# Redesigning a nanobody against a bacterial cupin

The target was a bacterial cupin type-2 domain-containing protein. Its site combined a loop near the N-terminus with several strands, including one near the C-terminus.

Target sequence: MSKPILNLDEVELAPMGFPVPDAQAARFGASFGQIGTVVGAQKLGYNLTVVPAGKRAFPLHNHRVNEEMFFILEGRGEVRIGTQTHPIRRGDVIACPPGGVDTAHQIINTGDSDLRYLAVSTKMSPEICDYPDSGKFGVMAIAPGADGKPDIFRYVSRPGTSLDYWDGE

Starting nanobody: QVQLVESGGGLVQPGRSLRLSCAASGYISSNVPRAWYRQAPGKQRELVASIIGEDYTYYADSVKGRFTISRDNGKNTVYLQMNSLKPEDTAVYYCNVFFPEYWGQGTQVTVSS

A model of the two together, with the target as the first chain:
Amino acid sequence: MSKPILNLDEVELAPMGFPVPDAQAARFGASFGQIGTVVGAQKLGYNLTVVPAGKRAFPLHNHRVNEEMFFILEGRGEVRIGTQTHPIRRGDVIACPPGGVDTAHQIINTGDSDLRYLAVSTKMSPEICDYPDSGKFGVMAIAPGADGKPDIFRYVSRPGTSLDYWDGE
Amino acid sequence: QVQLVESGGGLVQPGRSLRLSCAASGYISSNVPRAWYRQAPGKQRELVASIIGEDYTYYADSVKGRFTISRDNGKNTVYLQMNSLKPEDTAVYYCNVFFPEYWGQGTQVTVSS
């Protein structure tokens, strides 16, 4: 039986599931600790995110379906939201509702120590993300496969390969 | 839910090789990152190797040149070939899917004379 309580001091951190390529390593890096899965969360995902000084965990992005919330636990930095940049510090709560590129967000550690925050999200599928800095979009879906086992679909691309609805029909 | 099952661990002497396997219960598209982590007693879990797509890979400095991650899309399986094993490689090895997040139960690797 999982205990529905976990102190953040007990959270195990691990680096991203794939490391940042050398070309991006100066700007990107983070460690993550599962909380939601450990305590039995069902509809919300939540984790502890730790970003070293000078870095950011993810590209600037928006979610078209899922909502996110961030709670700054320690450190300081900035958050980009759309085209604006806002200072952030311990105690700040950041809303990231679903939307287009004007709702895109990125938390950046501009301080001199670790930036630690709680990240909370809904877990709806399918999802579409936009990445305004690089002009990309991504889709992800989890759906039953041929034998009822879940299939995970993910695709990242740029606009410009769209076809007419009737093409080839 | 997707289940990940590691196999291939065991006890080996230094300098020998092991090949770990991570089978997934369902299809996982190649654009979903797959990874191997390890955790030694009393230590933090560390990233060992990761792969996305066919051959875009990363390795921790401590294993670079000795370990190779690969995938067989037909079997929904990711492998970790571990050559020239050292006692410092002793750990529980976990496979991982990053988006969405899934973990295997782990397989023990022990390198000892």
């Amino acid at each position: 039986m999982s205990k529905p309580i976990l102190n953040l001091d007990e959270v195990e951190l691990a680096p991203m599931g794939f490391p940042v390529p050398d070309a991006q390593a100066a700007r990107f890096g983070a460690s993550f600790g599962q909380i939601g899965t450990v305590v039995g969360a069902q509809k919300l995902g939540y984790n502890l995110t730790v970003v070293p000084a000078g870095k950011r965990a993810f590209p600037l992005h928006n979610h078209r379906v899922n909502e996110e919330m961030f709670f700054i636990l320690e450190g300081r930095g900035e958050v980009r939201i759309g085209t604006q940049t806002h200072p952030i510090r311990r105690g700040d709560v950041i809303a990231c509702p679903p939307g287009g590129v004007d709702t895109a967000h990125q938390i950046i550690n501009t301080g001199d120590s670790d930036l630690r925050y709680l990240a909370v999200s809904t877990k709806m599928s399918p999802e579409i993300c936009d990445y305004p800095d690089s002009g990309k979009f991504g889709v992800m879906a989890i759906a039953p496969g041929a034998d009822g086992k879940p299939d995970i679909f993910r695709y990242v691309s740029r606009p410009g390969t769209s076809l007419d609805y009737w093409d080839g029909e | 839910q997707v289940q990940l099952v590691e196999s291939g661990g065991g006890l080996v002497q230094p300098g020998r090789s092991l090949r770990l396997s991570c089978a997934a219960s369902g299809y996982i598209s190649s654009n979903v990152p797959r990874a191997w982590y390890r955790q030694a007693p009393g230590k933090q879990r560390e990233l060992v190797a990761s792969i996305i797509g066919e051959d875009y890979t990363y390795y921790a400095d401590s294993v670079k040149g000795r370990f190779t991650i690969s995938r067989d899309n037909g079997k929904n399986t990711v492998y970790l070939q571990m050559n020239s094993l050292k006692p410092e490689d002793t750990a529980v090895y976990y496979c991982n899917v990053f988006f969405p997040e899934y973990w295997g139960q782990g397989t023990q690797v022990t390198v000892s004379s």

Numbering runs sequentially along each chain, not by an antibody scheme. Each round altered the parent sequence, meaning the best nanobody so far. However plausible, all structures and binding effects here were computed, not measured.

## Round 1

Isoleucine 52, in CDR2 and just grazing target Arg154, was swapped to methionine. For predicted binding, this was very harmful. No reliable pose emerged, and so slight an original contact did not explain the loss. The parent sequence stood.

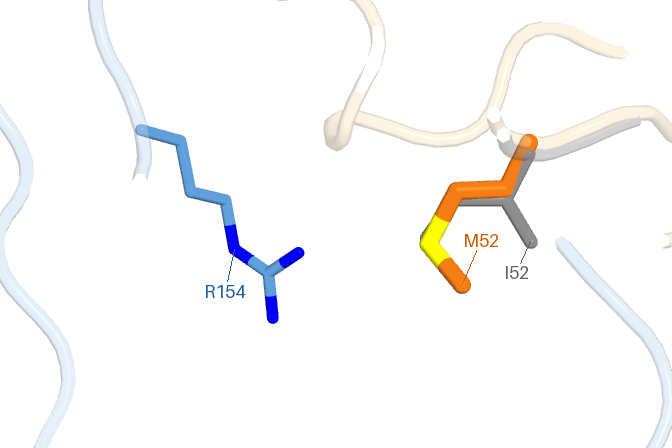
Isoleucine 52 (gray) to methionine (orange), overlaid on the earlier pose, with target Arg154 (blue). Each close-up shows one of several predicted models, with close polar atoms joined by dashes; the discussion ignores those that don't recur across predictions.

## Round 2

The swaps were serine 50 to lysine, tyrosine 56 to phenylalanine and phenylalanine 98 to glutamate. Ser50 and Tyr56 had rested on target Pro19 and Pro21, respectively, while Phe98 in CDR3 nestled among target Met16, Gly17, Phe18, Phe32 and Phe58.

The modelled interface was far less stable, with no dependable pose, and the swaps were dropped. Burying a carboxylate in that hydrophobic pocket was probably costly, though the other changes may have contributed.

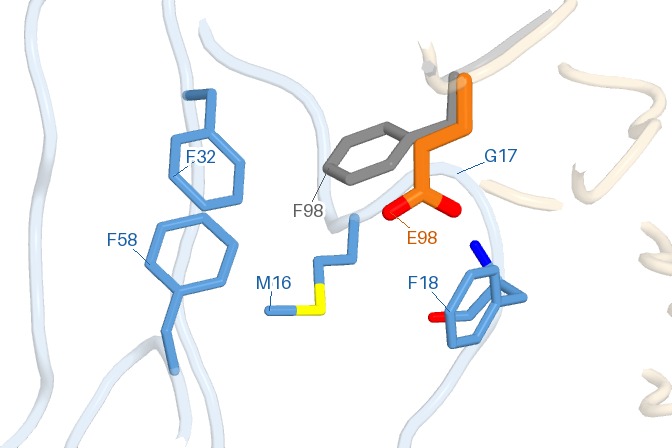
Phenylalanine 98 to glutamate, overlaid on the earlier pose, with target Met16, Phe18, Phe32 and Phe58.

## Round 3

Tyrosine 27 went to methionine, and the pocket residue phenylalanine 98 to leucine. Tyr27 in CDR1 had lain against target Asp151, its backbone hydrogen-bonding to Asp151 and Ile152.

Interaction was predicted to be strongly disfavoured, and the variant, which could not be placed reliably, was discarded. Both swaps kept hydrophobicity but removed a ring, suggesting that shape mattered at one position or both.

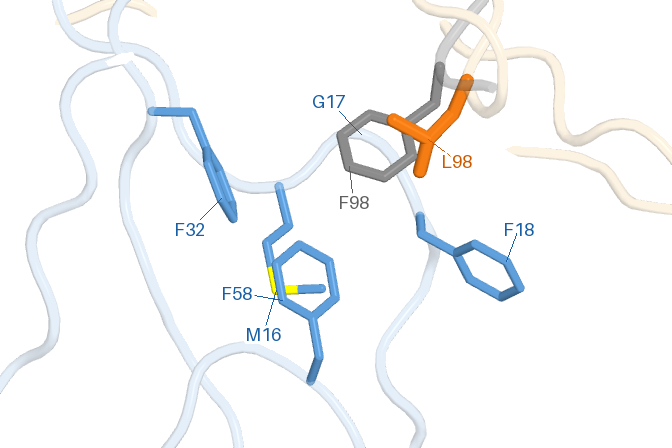
Phenylalanine 98 to leucine, with target Met16, Phe18, Phe32 and Phe58.

## Round 4

Glycine 26, which brushed target Pro150 and Asp151, went to serine, and tyrosine 27, on the same target strand, to alanine.

This left the nanobody a much weaker predicted binder with no settled pose, and neither swap was kept. Alanine can still make backbone hydrogen bonds, so lost ring packing or lost glycine flexibility seemed likelier causes.

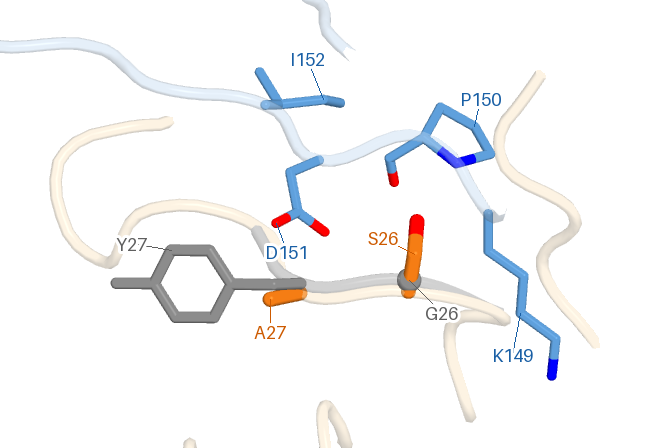
Glycine 26 to serine and tyrosine 27 to alanine, overlaid on the earlier pose, with target Lys149 through Ile152.

## Round 5

Tyrosine 27 to lysine came with serine 50 to leucine, replacing residues that touched target Asp151 and Pro19, respectively.

Computed binding got far worse, and the parent sequence stayed. No trustworthy pose remained to show whether lysine could pair with the aspartate. Ring loss, or leucine crowding the target loop, could have been responsible.

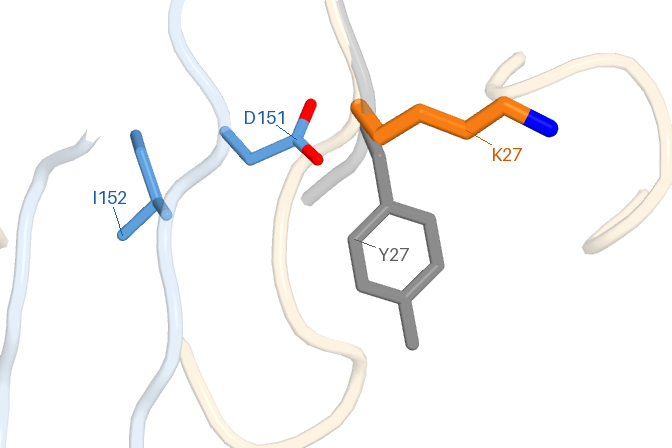
Tyrosine 27 to lysine, overlaid on the earlier pose, with target Asp151 and Ile152.

## Round 6

Asparagine 31 went to glutamine and glutamate 54 to aspartate. Asn31 in CDR1 had leaned on target Arg154 and hydrogen-bonded to it through its own backbone; Glu54 in CDR2 had no lasting contact.

For predicted binding, the pair was beneficial, and both entered the parent sequence. Gln31 kept the hydrogen bond but not the packing, and Asp54 remained unengaged, so the contacts neither explained the gain nor singled out a swap.

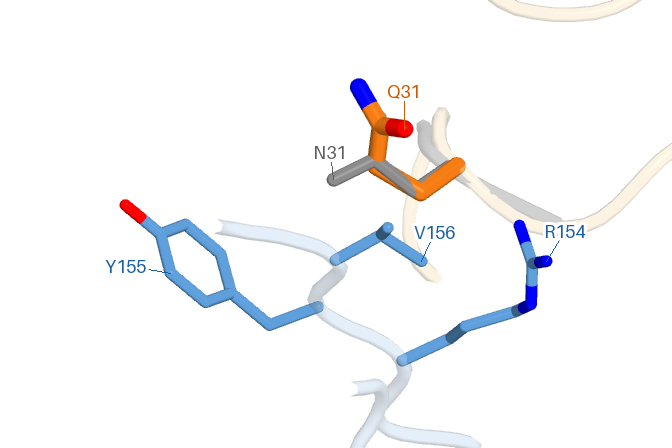
Asparagine 31 to glutamine, with target Arg154, Tyr155 and Val156.

## Round 7

Isoleucine 51, a CDR2 residue scarcely reaching target Pro19, was swapped to leucine. The modelled interface was about as stable as before, and the swap was not retained. Leu51 made no persistent contact; exchanging similar side chains at the periphery presumably changed little.

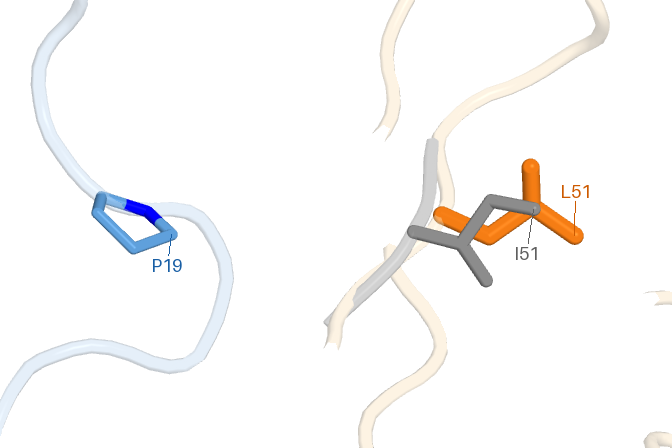
Isoleucine 51 to leucine, with target Pro19.

## Round 8

Valine 32 in CDR1, lying against target Arg154, went to threonine. Interaction was predicted to be disfavoured, so valine stayed. Thr32 only skimmed target Ile152 and Arg154, although binder Phe98 gained contact with target Gly17. Trading a methyl for a hydroxyl probably weakened packing along the arginine's aliphatic stem.

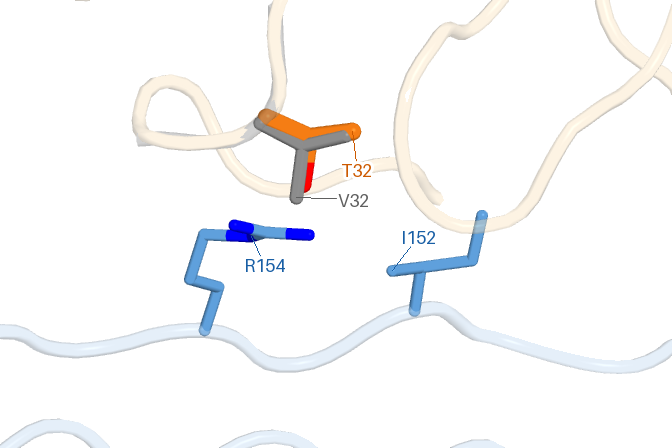
Valine 32 to threonine, with target Ile152 and Arg154.

## Round 9

Proline 33 to valine in CDR1 accompanied tyrosine 102 to alanine in CDR3. The proline had sat against target Phe18, the tyrosine against target Ile152.

The result was a far weaker predicted binder, lacking a credible pose, and it was set aside. Proline's rigidity may have held CDR1 against the target, but its effect was not isolated.

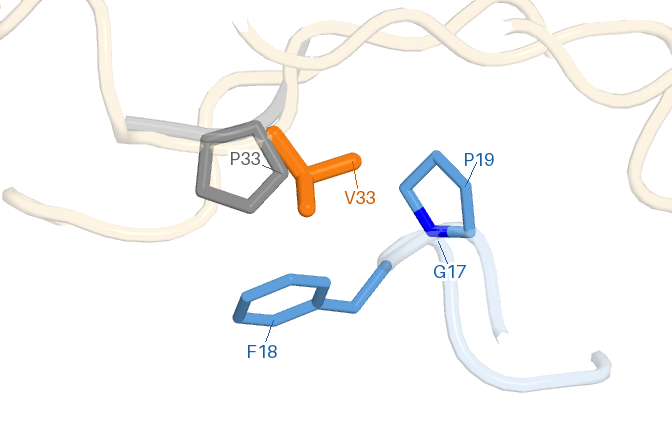
Proline 33 to valine, overlaid on the earlier pose, with target Gly17, Phe18 and Pro19.

## Round 10

In CDR3, phenylalanine 98 went to tyrosine, proline 100 to leucine and tyrosine 102 to leucine. Phe98 had filled the hydrophobic pocket, Pro100 had touched target Ile142 and Ile152, and Tyr102 had also touched Ile152.

Computed binding stayed roughly where it was, as did the parent sequence. Tyr98 occupied the pocket, Leu100 met target Met140 and Ile152, and Leu102 disengaged. Binder Tyr27 traded its backbone bond to target Asp151 for one to Pro150, while binder Glu101 and Trp103 gained contacts. Keeping a ring at 98 plausibly preserved the fit, though gains and losses may have cancelled.

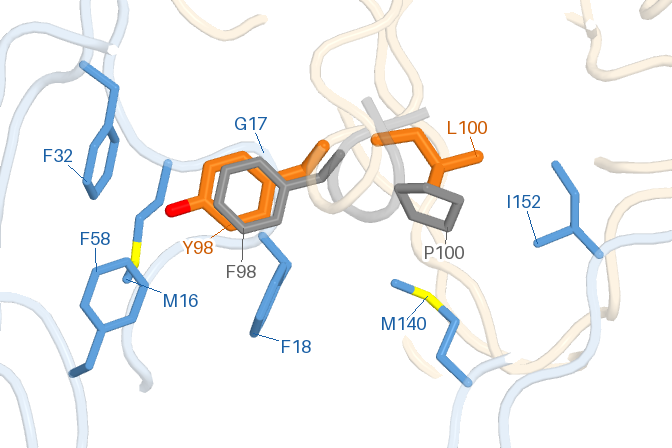
Phenylalanine 98 to tyrosine and proline 100 to leucine, with target Phe18, Phe32, Phe58, Met140 and Ile152.

## Round 11

Tyrosine 27 and proline 33 both went to leucine, and tyrosine 58 in CDR2 to histidine. They had rested on target Asp151, Phe18 and Pro19, respectively.

For predicted binding, the combination was severely harmful; it gave no convincing pose and was dropped. Disturbing packing on both the target's strand and its loop was a likely cause.

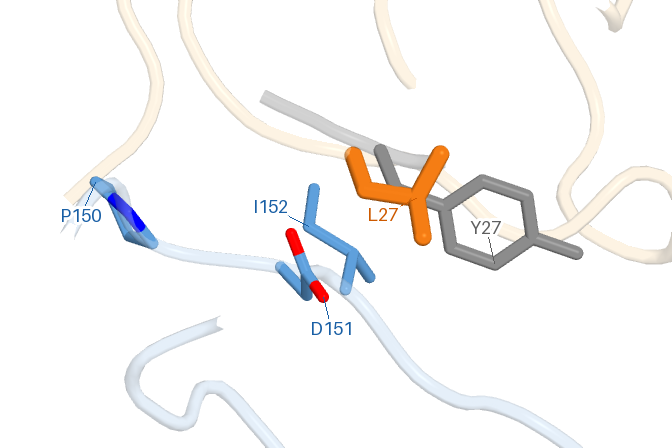
Tyrosine 27 to leucine, overlaid on the earlier pose, with target Pro150, Asp151 and Ile152.

## Round 12

The swaps were isoleucine 51 to leucine, isoleucine 52 to methionine and tyrosine 102 to asparagine. In this parent sequence, Ile51 grazed target Pro19, Ile52 lay on target Phe18 and Pro19, and Tyr102 on target Ile152.

The modelled interface was more stable, and all three were carried forward. Leu51 still grazed Pro19, Met52 rested on it, and Asn102 brushed target Gln34. Binder Trp103 gained target Ala14, while binder Gln39 lost its hydrogen bond to target Glu12. These contacts did not explain the improvement. Since methionine alone had fared badly in round 1, its effect apparently depended on the surrounding sequence.

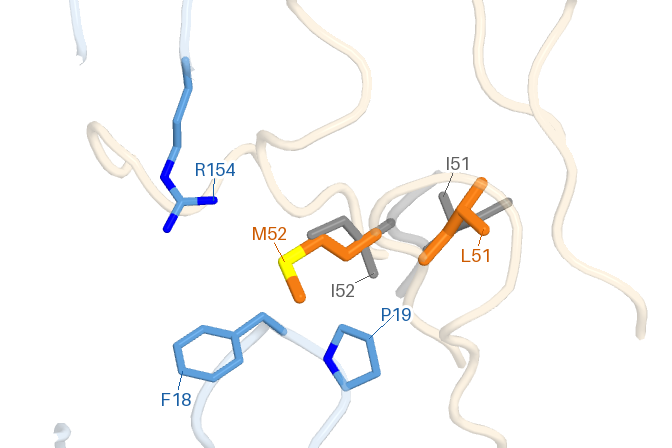
Isoleucine 51 to leucine and isoleucine 52 to methionine, with target Phe18, Pro19 and Arg154.

## Round 13

Arginine 34 in CDR1, in marginal contact with target Gly17, went to methionine. Interaction was predicted to be favoured, and the swap joined the parent sequence.

Met34 had no steady partner, but binder Gln39 regained its bond to target Glu12, and binder Leu47 and Tyr56 picked up target Pro19 and Phe18, respectively. Removing a charge near the nonpolar loop may have let neighbouring residues settle.

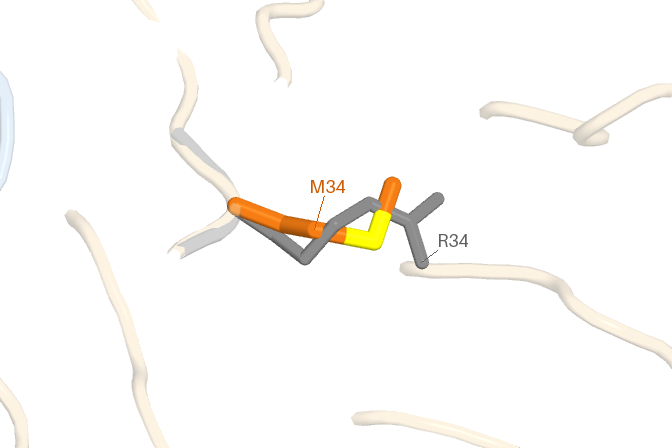
Arginine 34 to methionine, with no target residue near enough to draw.

## Round 14

Tyrosine 27 went to tryptophan, isoleucine 28 to valine and serine 50 to tyrosine. Tyr27 had engaged target Asp151 and Ile152, Ile28 had skimmed Ile152, and Ser50 by now hydrogen-bonded to the backbone of target Gly17.

These swaps left a much weaker predicted binder without a reliable pose, and were rejected. Either larger ring might have lacked room, and tyrosine probably could not reproduce serine's hydrogen bond.

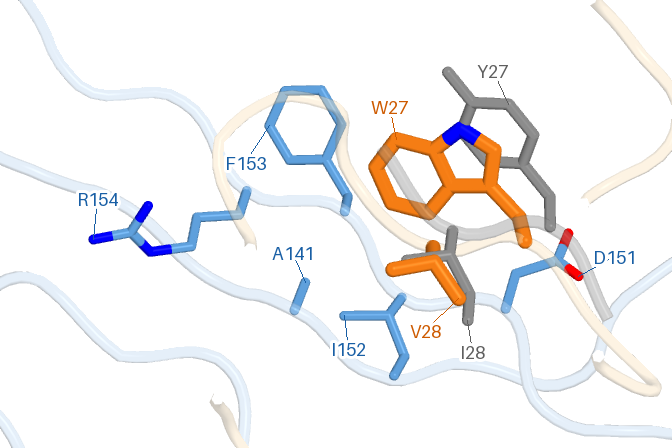
Tyrosine 27 to tryptophan and isoleucine 28 to valine, overlaid on the earlier pose, with target Ala141 and Asp151 through Arg154.

## Round 15

Glutamine 31 went to tryptophan and serine 50 to arginine. Gln31 had hydrogen-bonded with target Arg154 and Val156 and leaned on Tyr155; Ser50 had bonded to target Gly17.

Computed binding got far worse, no pose was dependable, and the parent sequence stood. Both bulky replacements could have crowded the interface and broken hydrogen bonds to the target backbone.

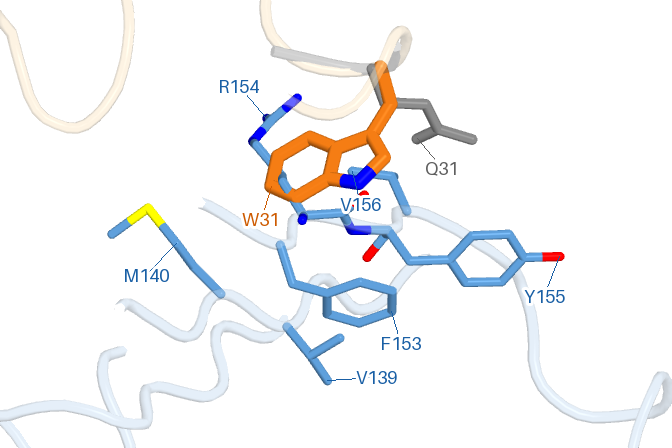
Glutamine 31 to tryptophan, overlaid on the earlier pose, with target Val139, Met140 and Phe153 through Val156.

## The design and its interface

The best design came from round 13 and was predicted to bind far better than the start. It carried Gln31, Met34, Leu51, Met52, Asp54 and Asn102.

Final sequence: QVQLVESGGGLVQPGRSLRLSCAASGYISSQVPMAWYRQAPGKQRELVASLMGDDYTYYADSVKGRFTISRDNGKNTVYLQMNSLKPEDTAVYYCNVFFPENWGQGTQVTVSS

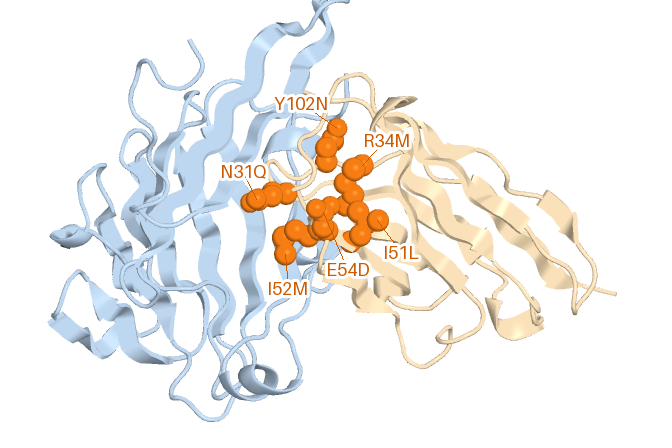
The final complex, with the target pale blue, the binder pale orange and side chains differing from the start as orange spheres.

The predictions favoured a binder that held strand, pocket and loop together. Binder Tyr27, Ser29 and Gln31 hydrogen-bonded along target Asp151 to Val156, supported by nonpolar Val32. An aromatic residue at binder position 98 sat among target Phe18, Phe32 and Phe58, with binder Phe99 and Pro100 covering nearby hydrophobic surface. On the target loop, binder Tyr37 and the small, polar Ser50 bonded to the backbone, while binder Pro33, Met52, Tyr56 and Tyr58 enclosed target Phe18 and Pro19.

The predictions also favoured methionine over arginine at binder position 34, and did not require a ring at 102. They argued against threonine at 32 and, less certainly because these changes always came in combinations, against replacing Tyr27 or Pro33, enlarging Ser50, or removing the ring at 98.